# Side-chain substitutions in a minibinder against a carboxymuconolactone decarboxylase family protein

The target is a carboxymuconolactone decarboxylase family protein.

Target sequence: MNNNTTTTPTTTTHPPNIREQHGAEVMRTLGIDPDGIVAGMAPLDERFGHTIVEYVFGEIVGRPELDLRTRQLATLAILTTLGGCEAQLELHLAATLRAGATRSEIVALLTHVSAYAGIPRVMNALNVAKRVLPPAADGPSTT

Starting binder: GSFDPNNEDDVEEFYAVYDFAEEAQEKYAYSDDPEDREYYEELEEEFSEFLREFNERRIRGRRR

Predicted structure:
């Protein structure tokens, strides 16, 4: 018996907007928990958590013109170049593996950045990558 | 088969489905008419499956 529990009697449940629905699905495809992002921001600004899902992953990353693997590699390069984004870099390294990039491709991408943005920020990014990427298991036959 | 971002027909299909879903949401999801809201629930399930398939096809670098 559900005494004293009242459902909302007159309002309908509205779905999240289309961009947020898509952003959440993009995040799941990349192995990122959209509810975790929202919950992580909730103590400060829950709306901003929803904005990340809707805008970054839905409106931008969700666009079809460029595949997810390529987008994630570009994201790694940008975060590396900005510097000071190690938490985001860690998350996107894992997402890049999920999107199908190999360990070797990711390391090559990071060292490529050094030719154009300098070595110190790349060294910082490589330190994050050591924590996140699986160790090199076998070079010639694992792809 | 698989989605190809260099194939203009695949990109056009995505935007056509996406635009339809946005129009359907605006028209039906927030309607005062419960039949409209029920109709949207059906469309939303189809759209969710489309998104799942679409995003799975966008992963590259996996074995062919």
């Amino acid at each position: 018996m559900n005494n004293n529990t009242t459902t909302t009697p007159t309002t309908t449940t509205h779905p999240p907007n289309i961009r947020e629905q898509h952003g959440a699905e993009v995040m799941r495809t990349l192995g990122i928990d959209p509810d975790g992002i929202v919950a992580g921001m909730a103590p400060l600004d829950e709306r901003f958590g929803h904005t990340i899902v809707e805008y970054v992953f839905g409106e931008i990353v969700g666009r079809p013109e460029l595949d997810l693997r390529t987008r994630q590699l570009a994201t790694l390069a940008i975060l590396t170049t900005l510097g000071g984004c190690e938490a985001q870099l860690e998350l996107h390294l894992a997402a890049t593996l999920r999107a199908g990039a190999t360990r070797s491709e990711i390391v090559a991408l990071l060292t490529h950045v050094s030719a154009y943005a300098g070595i110190p920020r790349v060294m910082n990014a490589l330190n994050v990558a050591k924590r996140v990427l699986p160790p090199a298991a076998d070079g010639p036959s694992t792809t | 088969g698989s989605f190809d971002p260099n194939n203009e027909d695949d990109v056009e299909e995505f935007y056509a489905v996406y635009d339809f879903a946005e129009e359907a949401q605006e028209k039906y999801a927030y309607s005062d008419d419960p039949e409209d809201r029920e109709y949207y629930e059906e469309l939303e399930e189809e759209f969710s499956e489309f998104l799942r398939e679409f995003n799975e096809r966008r992963i590259r670098g996996r074995r062919r």

Every structure and every effect on binding described here is predicted by computation, not measured.

## Round 1: Glu41 to Met

Changing Glu41 to Met in the binder's second helix is predicted to be neutral. The glutamate has no consistent contact with the target, so there is no evident interaction for a hydrophobic side chain to improve. The variant's placement on the target is uncertain, which prevents a closer reading. The starting sequence remains the working design.

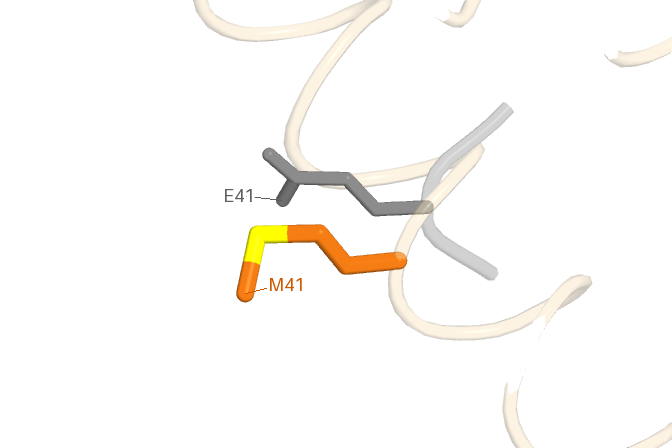
Binder Glu41 to Met, with the old side chain in gray and the new one in orange; target residues, blue in the close-ups, are too distant to appear here. Dashes in these pictures mark polar contacts in a single prediction; the discussion ignores those that don't recur across predictions.

## Round 2: Ala21 to Tyr

With Ala21 to Tyr in the first helix, the binder ranks about the same. The small alanine rests against target Ile18, whereas the much larger tyrosine only grazes it. Elsewhere, contacts with target Pro15 are lost, while binder Phe47 and Ser48 pick up target Gln21. The extra bulk seems to redistribute contacts without a net gain, and Ala21 stays.

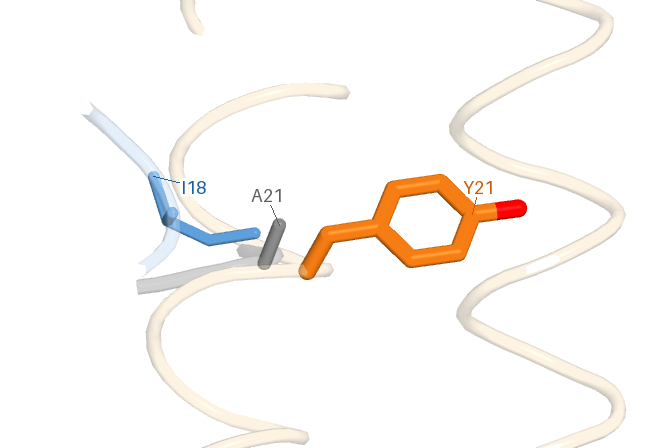
Binder Ala21 to Tyr, beside target Ile18.

## Round 3: Tyr40 to Ile

Tyr40 to Ile, in the second helix, is also predicted to be neutral. The binder's tyrosine reaches target Pro15, but the shorter isoleucine finds no lasting partner. Binder Phe3, Pro5 and Ala29 lose their contacts too, while new interactions form around target Gln21. These gains may offset the losses. Tyr40 is retained.

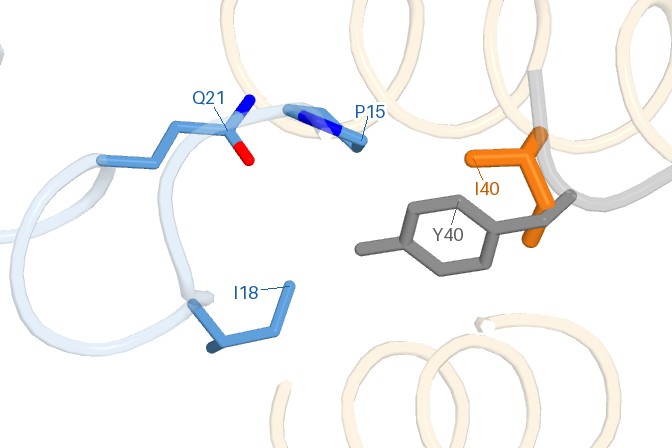
Binder Tyr40 to Ile, with target Pro15, Ile18 and Gln21.

## Round 4: Glu22 to Gln

Replacing Glu22 with Gln in the first helix leaves the ranking essentially unchanged. The binder's glutamate lies against target Ile18 and forms a salt bridge with target Arg19. Glutamine has a similar shape but lacks the charge for that bridge. The variant cannot be positioned reliably, so this is weak evidence that the charge is dispensable. The working design keeps Glu22.

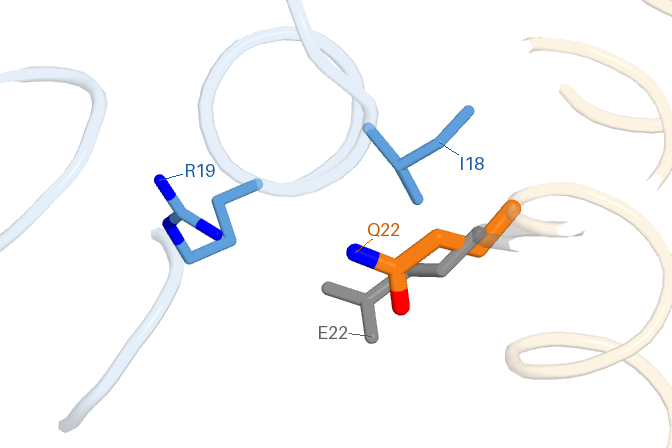
Binder Glu22 to Gln, near target Ile18 and Arg19.

## Round 5: Leu51 to Ile

The predicted effect of Leu51 to Ile, in the second helix, is neutral. Both side chains sit against target His22 and Glu25, suggesting that this spot accepts either branching pattern in a hydrophobic residue of this size. Binder Tyr40 loses target Pro15, and binder Arg58 loses a backbone hydrogen bond to target Leu68, at no apparent cost. Leu51 stays.

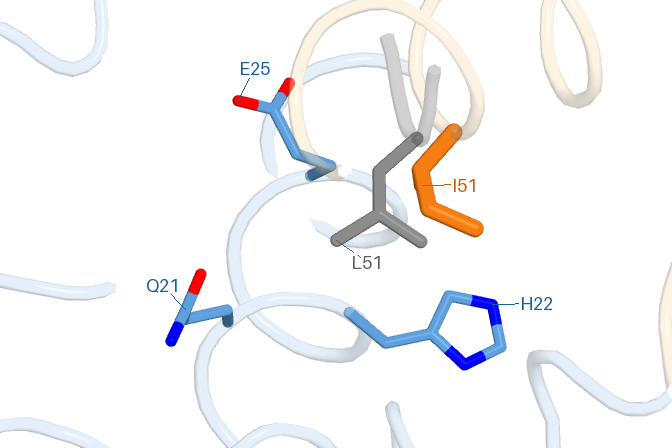
Binder Leu51 to Ile, facing target Gln21, His22 and Glu25.

## Round 6: Phe14 to Leu and Glu44 to Ser

Together, Phe14 to Leu in the first helix and Glu44 to Ser in the second are predicted to neither stabilize nor destabilize the complex. Leucine preserves the phenylalanine's contacts with target His22 and Pro64, as a nonpolar replacement plausibly would. Serine gives up the glutamate's hydrogen bond to target Gln21 and only brushes that residue.

Binder Tyr18 gains a hydrogen bond to target His22, while some packing around target Ile18 and Glu65 disappears. The individual effects cannot be separated, and neither substitution is carried forward.

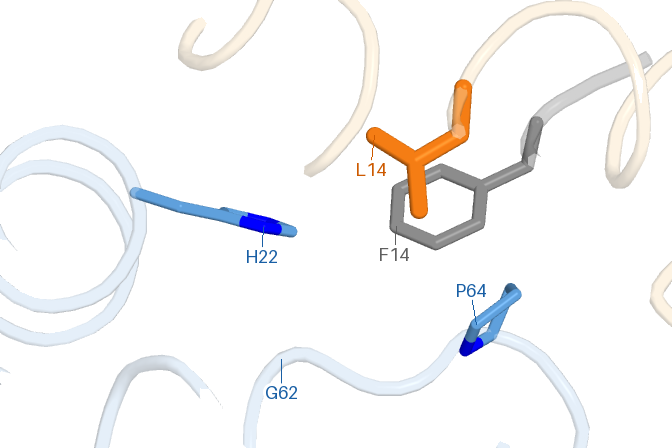
Binder Phe14 to Leu, with target His22, Gly62 and Pro64.

## Round 7: Arg62 to Asp

Arg62 to Asp, near the end of the second helix, ranks level with the working design. The binder's arginine makes only glancing contact with target Arg98 and Gly100. A negative charge might seem a better match for a nearby arginine, but the variant has no dependable modelled position in which to check that. Arg62 is kept.

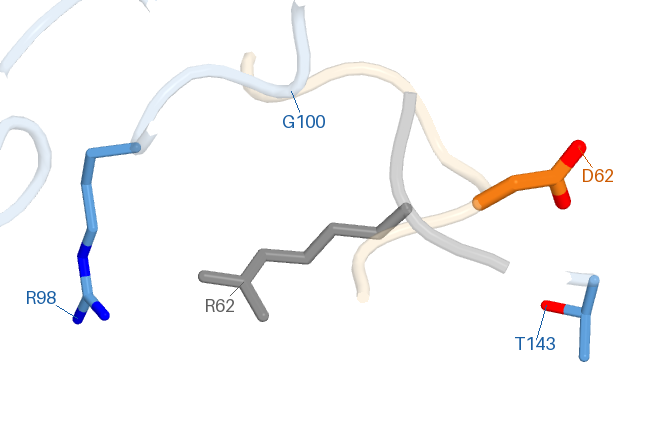
Binder Arg62 to Asp, with target Arg98, Gly100 and Thr143.

## Round 8: Tyr30 to Asp

In the loop between the binder's helices, Tyr30 to Asp is predicted to be neutral. The tyrosine leans on target His14, while aspartate makes no persistent contact. Binder Pro5 also loses target Glu65, and the backbone bond from binder Arg58 to target Leu68 disappears. In this arrangement, the ring's contact with target His14 appears to contribute little. The substitution is not adopted.

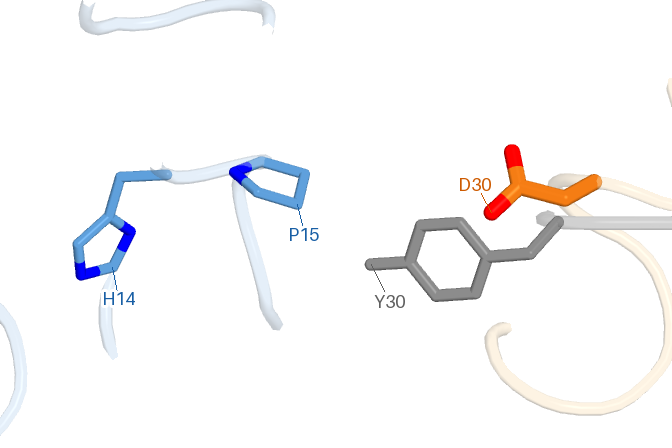
Binder Tyr30 to Asp, beside target His14 and Pro15.

## Round 9: Arg37 to Lys

Swapping Arg37 for Lys in the second helix makes no appreciable difference to the ranking. Neither side chain holds a contact with the target, and the positive charge is preserved, so a neutral prediction is unsurprising. Binder Arg58 again loses its backbone bond to target Leu68 without an evident penalty. The working design is unchanged.

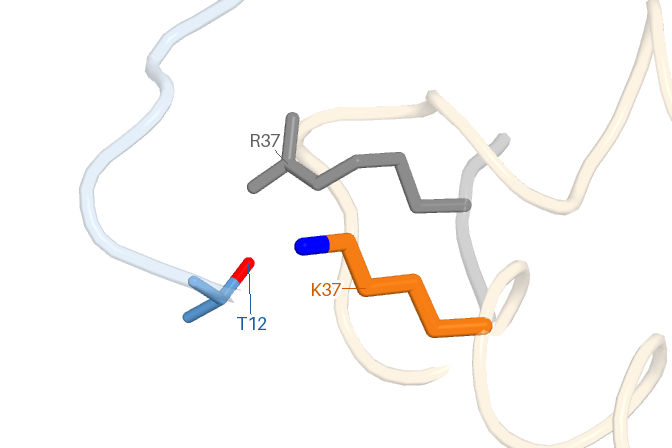
Binder Arg37 to Lys, with target Thr12.

## Round 10: Pro5 to Ala

Pro5 to Ala, in the binder's N-terminal loop, is predicted to be strongly beneficial. The proline touches target Glu65, yet the alanine has no steady partner, and binder Phe3 lets go of target Pro64 as well.

The gains lie in the second helix. Binder Ser48 meets target Glu25, and binder Asn55 forms a hydrogen bond to target Thr29. Binder Arg58 shifts its hydrogen bonding from the backbone of target Val61 and Arg63 to that of Pro64. Proline restricts backbone geometry, so removing it may let the binder settle differently, although the contacts alone do not explain so large a gain. Ala5 enters the working design.

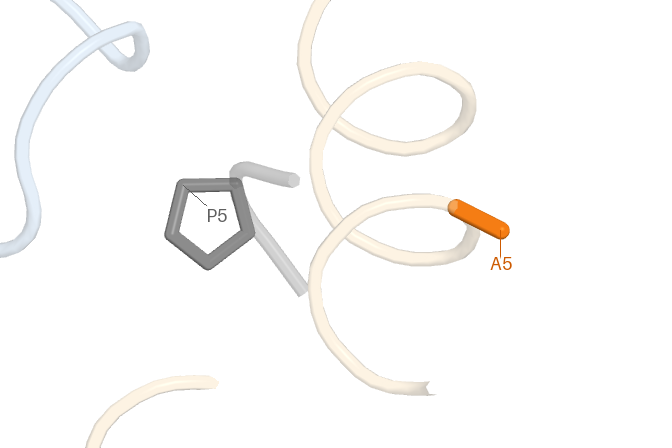
Binder Pro5 to Ala, with the old binder overlaid on the new pose and no target residue near enough to draw.

## Round 11: Asn7 to Tyr and Phe14 to Tyr

Combining Asn7 to Tyr with Phe14 to Tyr, both in the first helix, is predicted to destabilize the complex severely. Beforehand, binder Asn7 skims target Pro64 and Glu65, and binder Phe14 nestles against target His22 and Pro64. Afterward, the binder has no trustworthy placement.

An added hydroxyl at position 14 could be unwelcome where nonpolar Phe and Leu both fit, or a bulky ring at position 7 could crowd the interface. Either substitution might be responsible, and both are dropped.

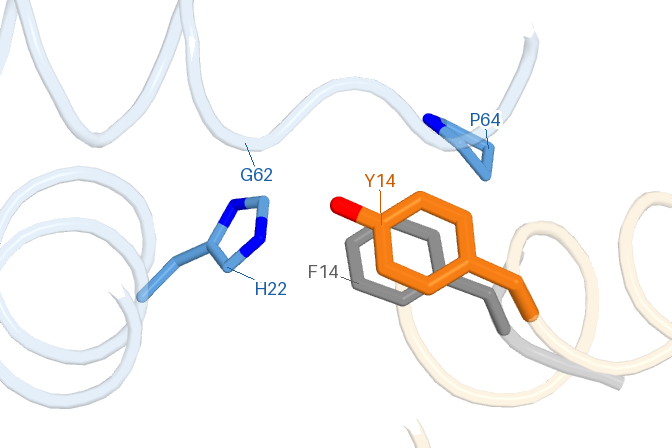
Binder Phe14 to Tyr, with target His22, Gly62 and Pro64.

## Round 12: Tyr30 to Asp

Tried on the working design that carries Ala5, Tyr30 to Asp ranks worse. The loop tyrosine now lies against target Pro15 rather than His14, and aspartate again provides no replacement contact. Binder Ala21 gains target Ile18, but binder Tyr40 loses a hydrogen bond to target Gln21, and binder Ser48 loses target Glu25.

Aromatic rings stack well against proline, which may explain why a substitution that was neutral in round 8 is costly here. The value of a side chain can depend on how the rest of the binder sits. Tyr30 stays.

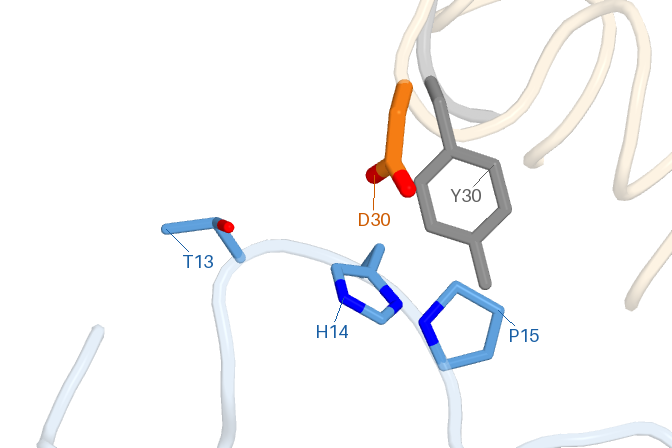
Binder Tyr30 to Asp, near target Thr13, His14 and Pro15.

## Round 13: Asn55 to Tyr

Asn55 to Tyr, in the second helix, is predicted to stabilize the complex. The asparagine contacts target Thr29 and Leu68 and hydrogen-bonds to Thr29. Tyrosine gives up that bond but still touches both residues, and extends to target His22, Val26 and Gly62. It also forms hydrogen bonds with target His22 and the backbone of Gly62.

The likely advantage is that the ring covers a largely nonpolar patch between target helices while the hydroxyl finds polar partners. Tyr55 is carried forward.

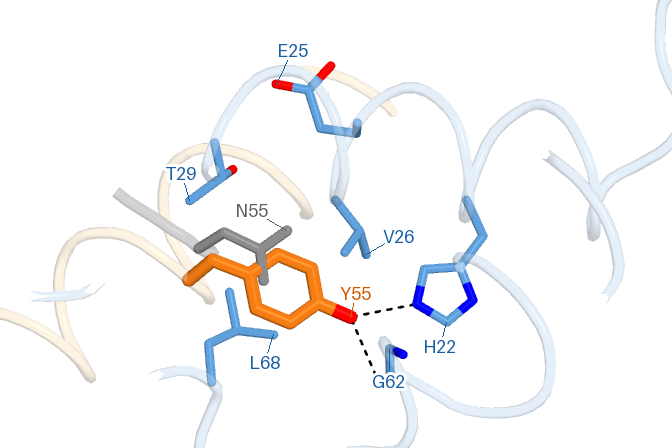
Binder Asn55 to Tyr, among target His22, Glu25, Val26, Thr29, Gly62 and Leu68.

## Round 14: Phe14 to Gln and Arg62 to Ala

The binder ranks far worse with Phe14 to Gln and Arg62 to Ala. In the first helix, glutamine keeps the contact with target Pro64 but loses target His22. In the second, Arg62 by now forms a salt bridge with target Asp67, while also lying against the like-charged target Arg69. Alanine still touches target Arg69 but loses Asp67 altogether. Binder Tyr55 also slips away from target Gly62.

Lost nonpolar packing and a lost polar partner are both plausible causes, and this pair cannot distinguish them. Neither substitution is kept.

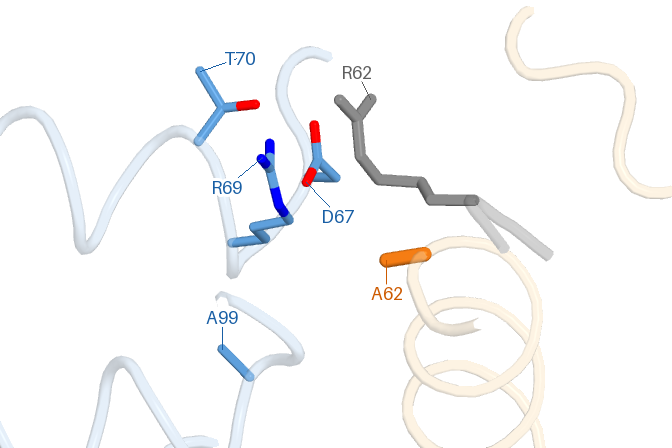
Binder Arg62 to Ala, with target Asp67, Arg69, Thr70 and Ala99.

## Round 15: Glu44 to Val and Arg62 to His

Glu44 to Val and Arg62 to His, both in the second helix, are together predicted to be beneficial. Valine cannot make the glutamate's hydrogen bond to target Gln21, but it stays against that residue and adds target Pro16. Nearby, binder Tyr40 gains packing and a backbone hydrogen bond with target Pro16, and binder Ala29 meets target Pro15.

Histidine keeps contact with target Asp67 and Arg69, replacing the salt bridge to Asp67 with a hydrogen bond. Being mostly uncharged, it probably eases repulsion from target Arg69. Both changes make chemical sense, but neither can be credited alone. Both join the working design.

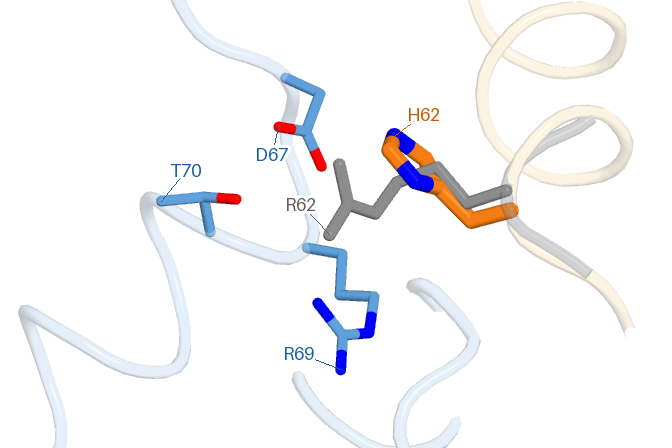
Binder Arg62 to His, with target Asp67, Arg69 and Thr70.

## Round 16: Tyr15 to Gln and Tyr40 to Ala

Tyr15 to Gln in the first helix, paired with Tyr40 to Ala in the second, is predicted to be deleterious. Binder Tyr15 covers target Pro64 and Glu65 and hydrogen-bonds to Glu65. Binder Tyr40 lies against target Pro16 and Ile18 and bonds to the Pro16 backbone. Neither replacement maintains a target contact, and binder Ala21, Ala29 and Val44 lose their respective contacts with target Ile18, Pro15 and Pro16.

Removing the rings probably loosens separate parts of the interface. Tyr40 was replaceable in round 3, before it had these partners, so its share of the loss is uncertain. Both tyrosines stay.

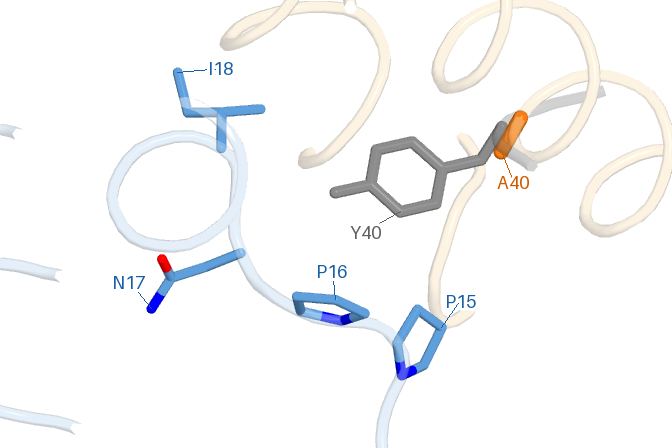
Binder Tyr40 to Ala, with target Pro15, Pro16, Asn17 and Ile18.

## The resulting design

The best design overall is the one from round 15, carrying Pro5 to Ala, Glu44 to Val, Asn55 to Tyr and Arg62 to His. It ranks far better than the starting binder, and its interface is predicted with confidence.

Final binder: GSFDANNEDDVEEFYAVYDFAEEAQEKYAYSDDPEDREYYEELVEEFSEFLREFYERRIRGHRR

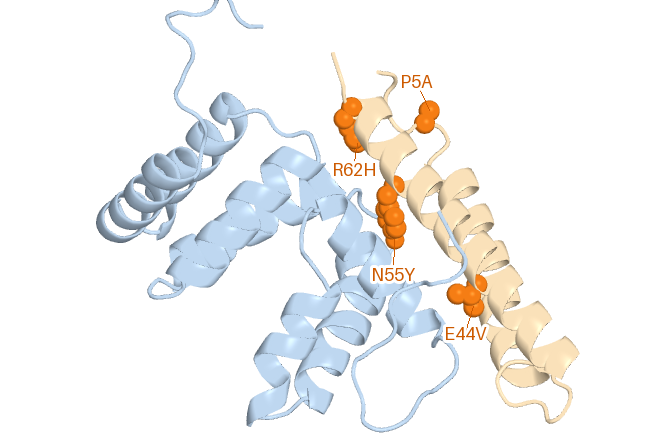
The whole final complex, with the target in pale blue, the binder in pale orange and the side chains that differ from the start as orange spheres.

## What this target wants from a binder

Around target Pro15, Pro16 and Ile18, the predictions favor aromatic and nonpolar cover. Binder Tyr30, Tyr40 and Val44 meet the prolines, while Tyr18, Ala21 and Phe47 gather around target Ile18. Binder Gln25 bonds to the backbone of target Ile18, and binder Glu22 pairs with target Arg19, though neither interaction is shown to be essential.

At target His22 and the Pro64–Glu65 loop, the favored designs have a nonpolar residue at binder position 14 and tyrosine at 15, supported by binder Val11, Leu51, Phe54 and Arg58. The clearest gain from a direct contact comes from tyrosine at binder position 55, which combines broad packing with hydrogen bonds. At position 62, the predictions lean toward a side chain that can bond to target Asp67 without bringing a positive charge to target Arg69, although the evidence comes from paired substitutions.

The predictions argue against proline at binder position 5, where alanine does much better, and against aspartate at 30 once the ring there lies on target Pro15. More tentatively, they disfavor polar replacements at 14, alanine at 62, and removing the tyrosines at 15 and 40 together. Substitutions at 37 and 41, which have no steady contact with the target, offer no predicted gain.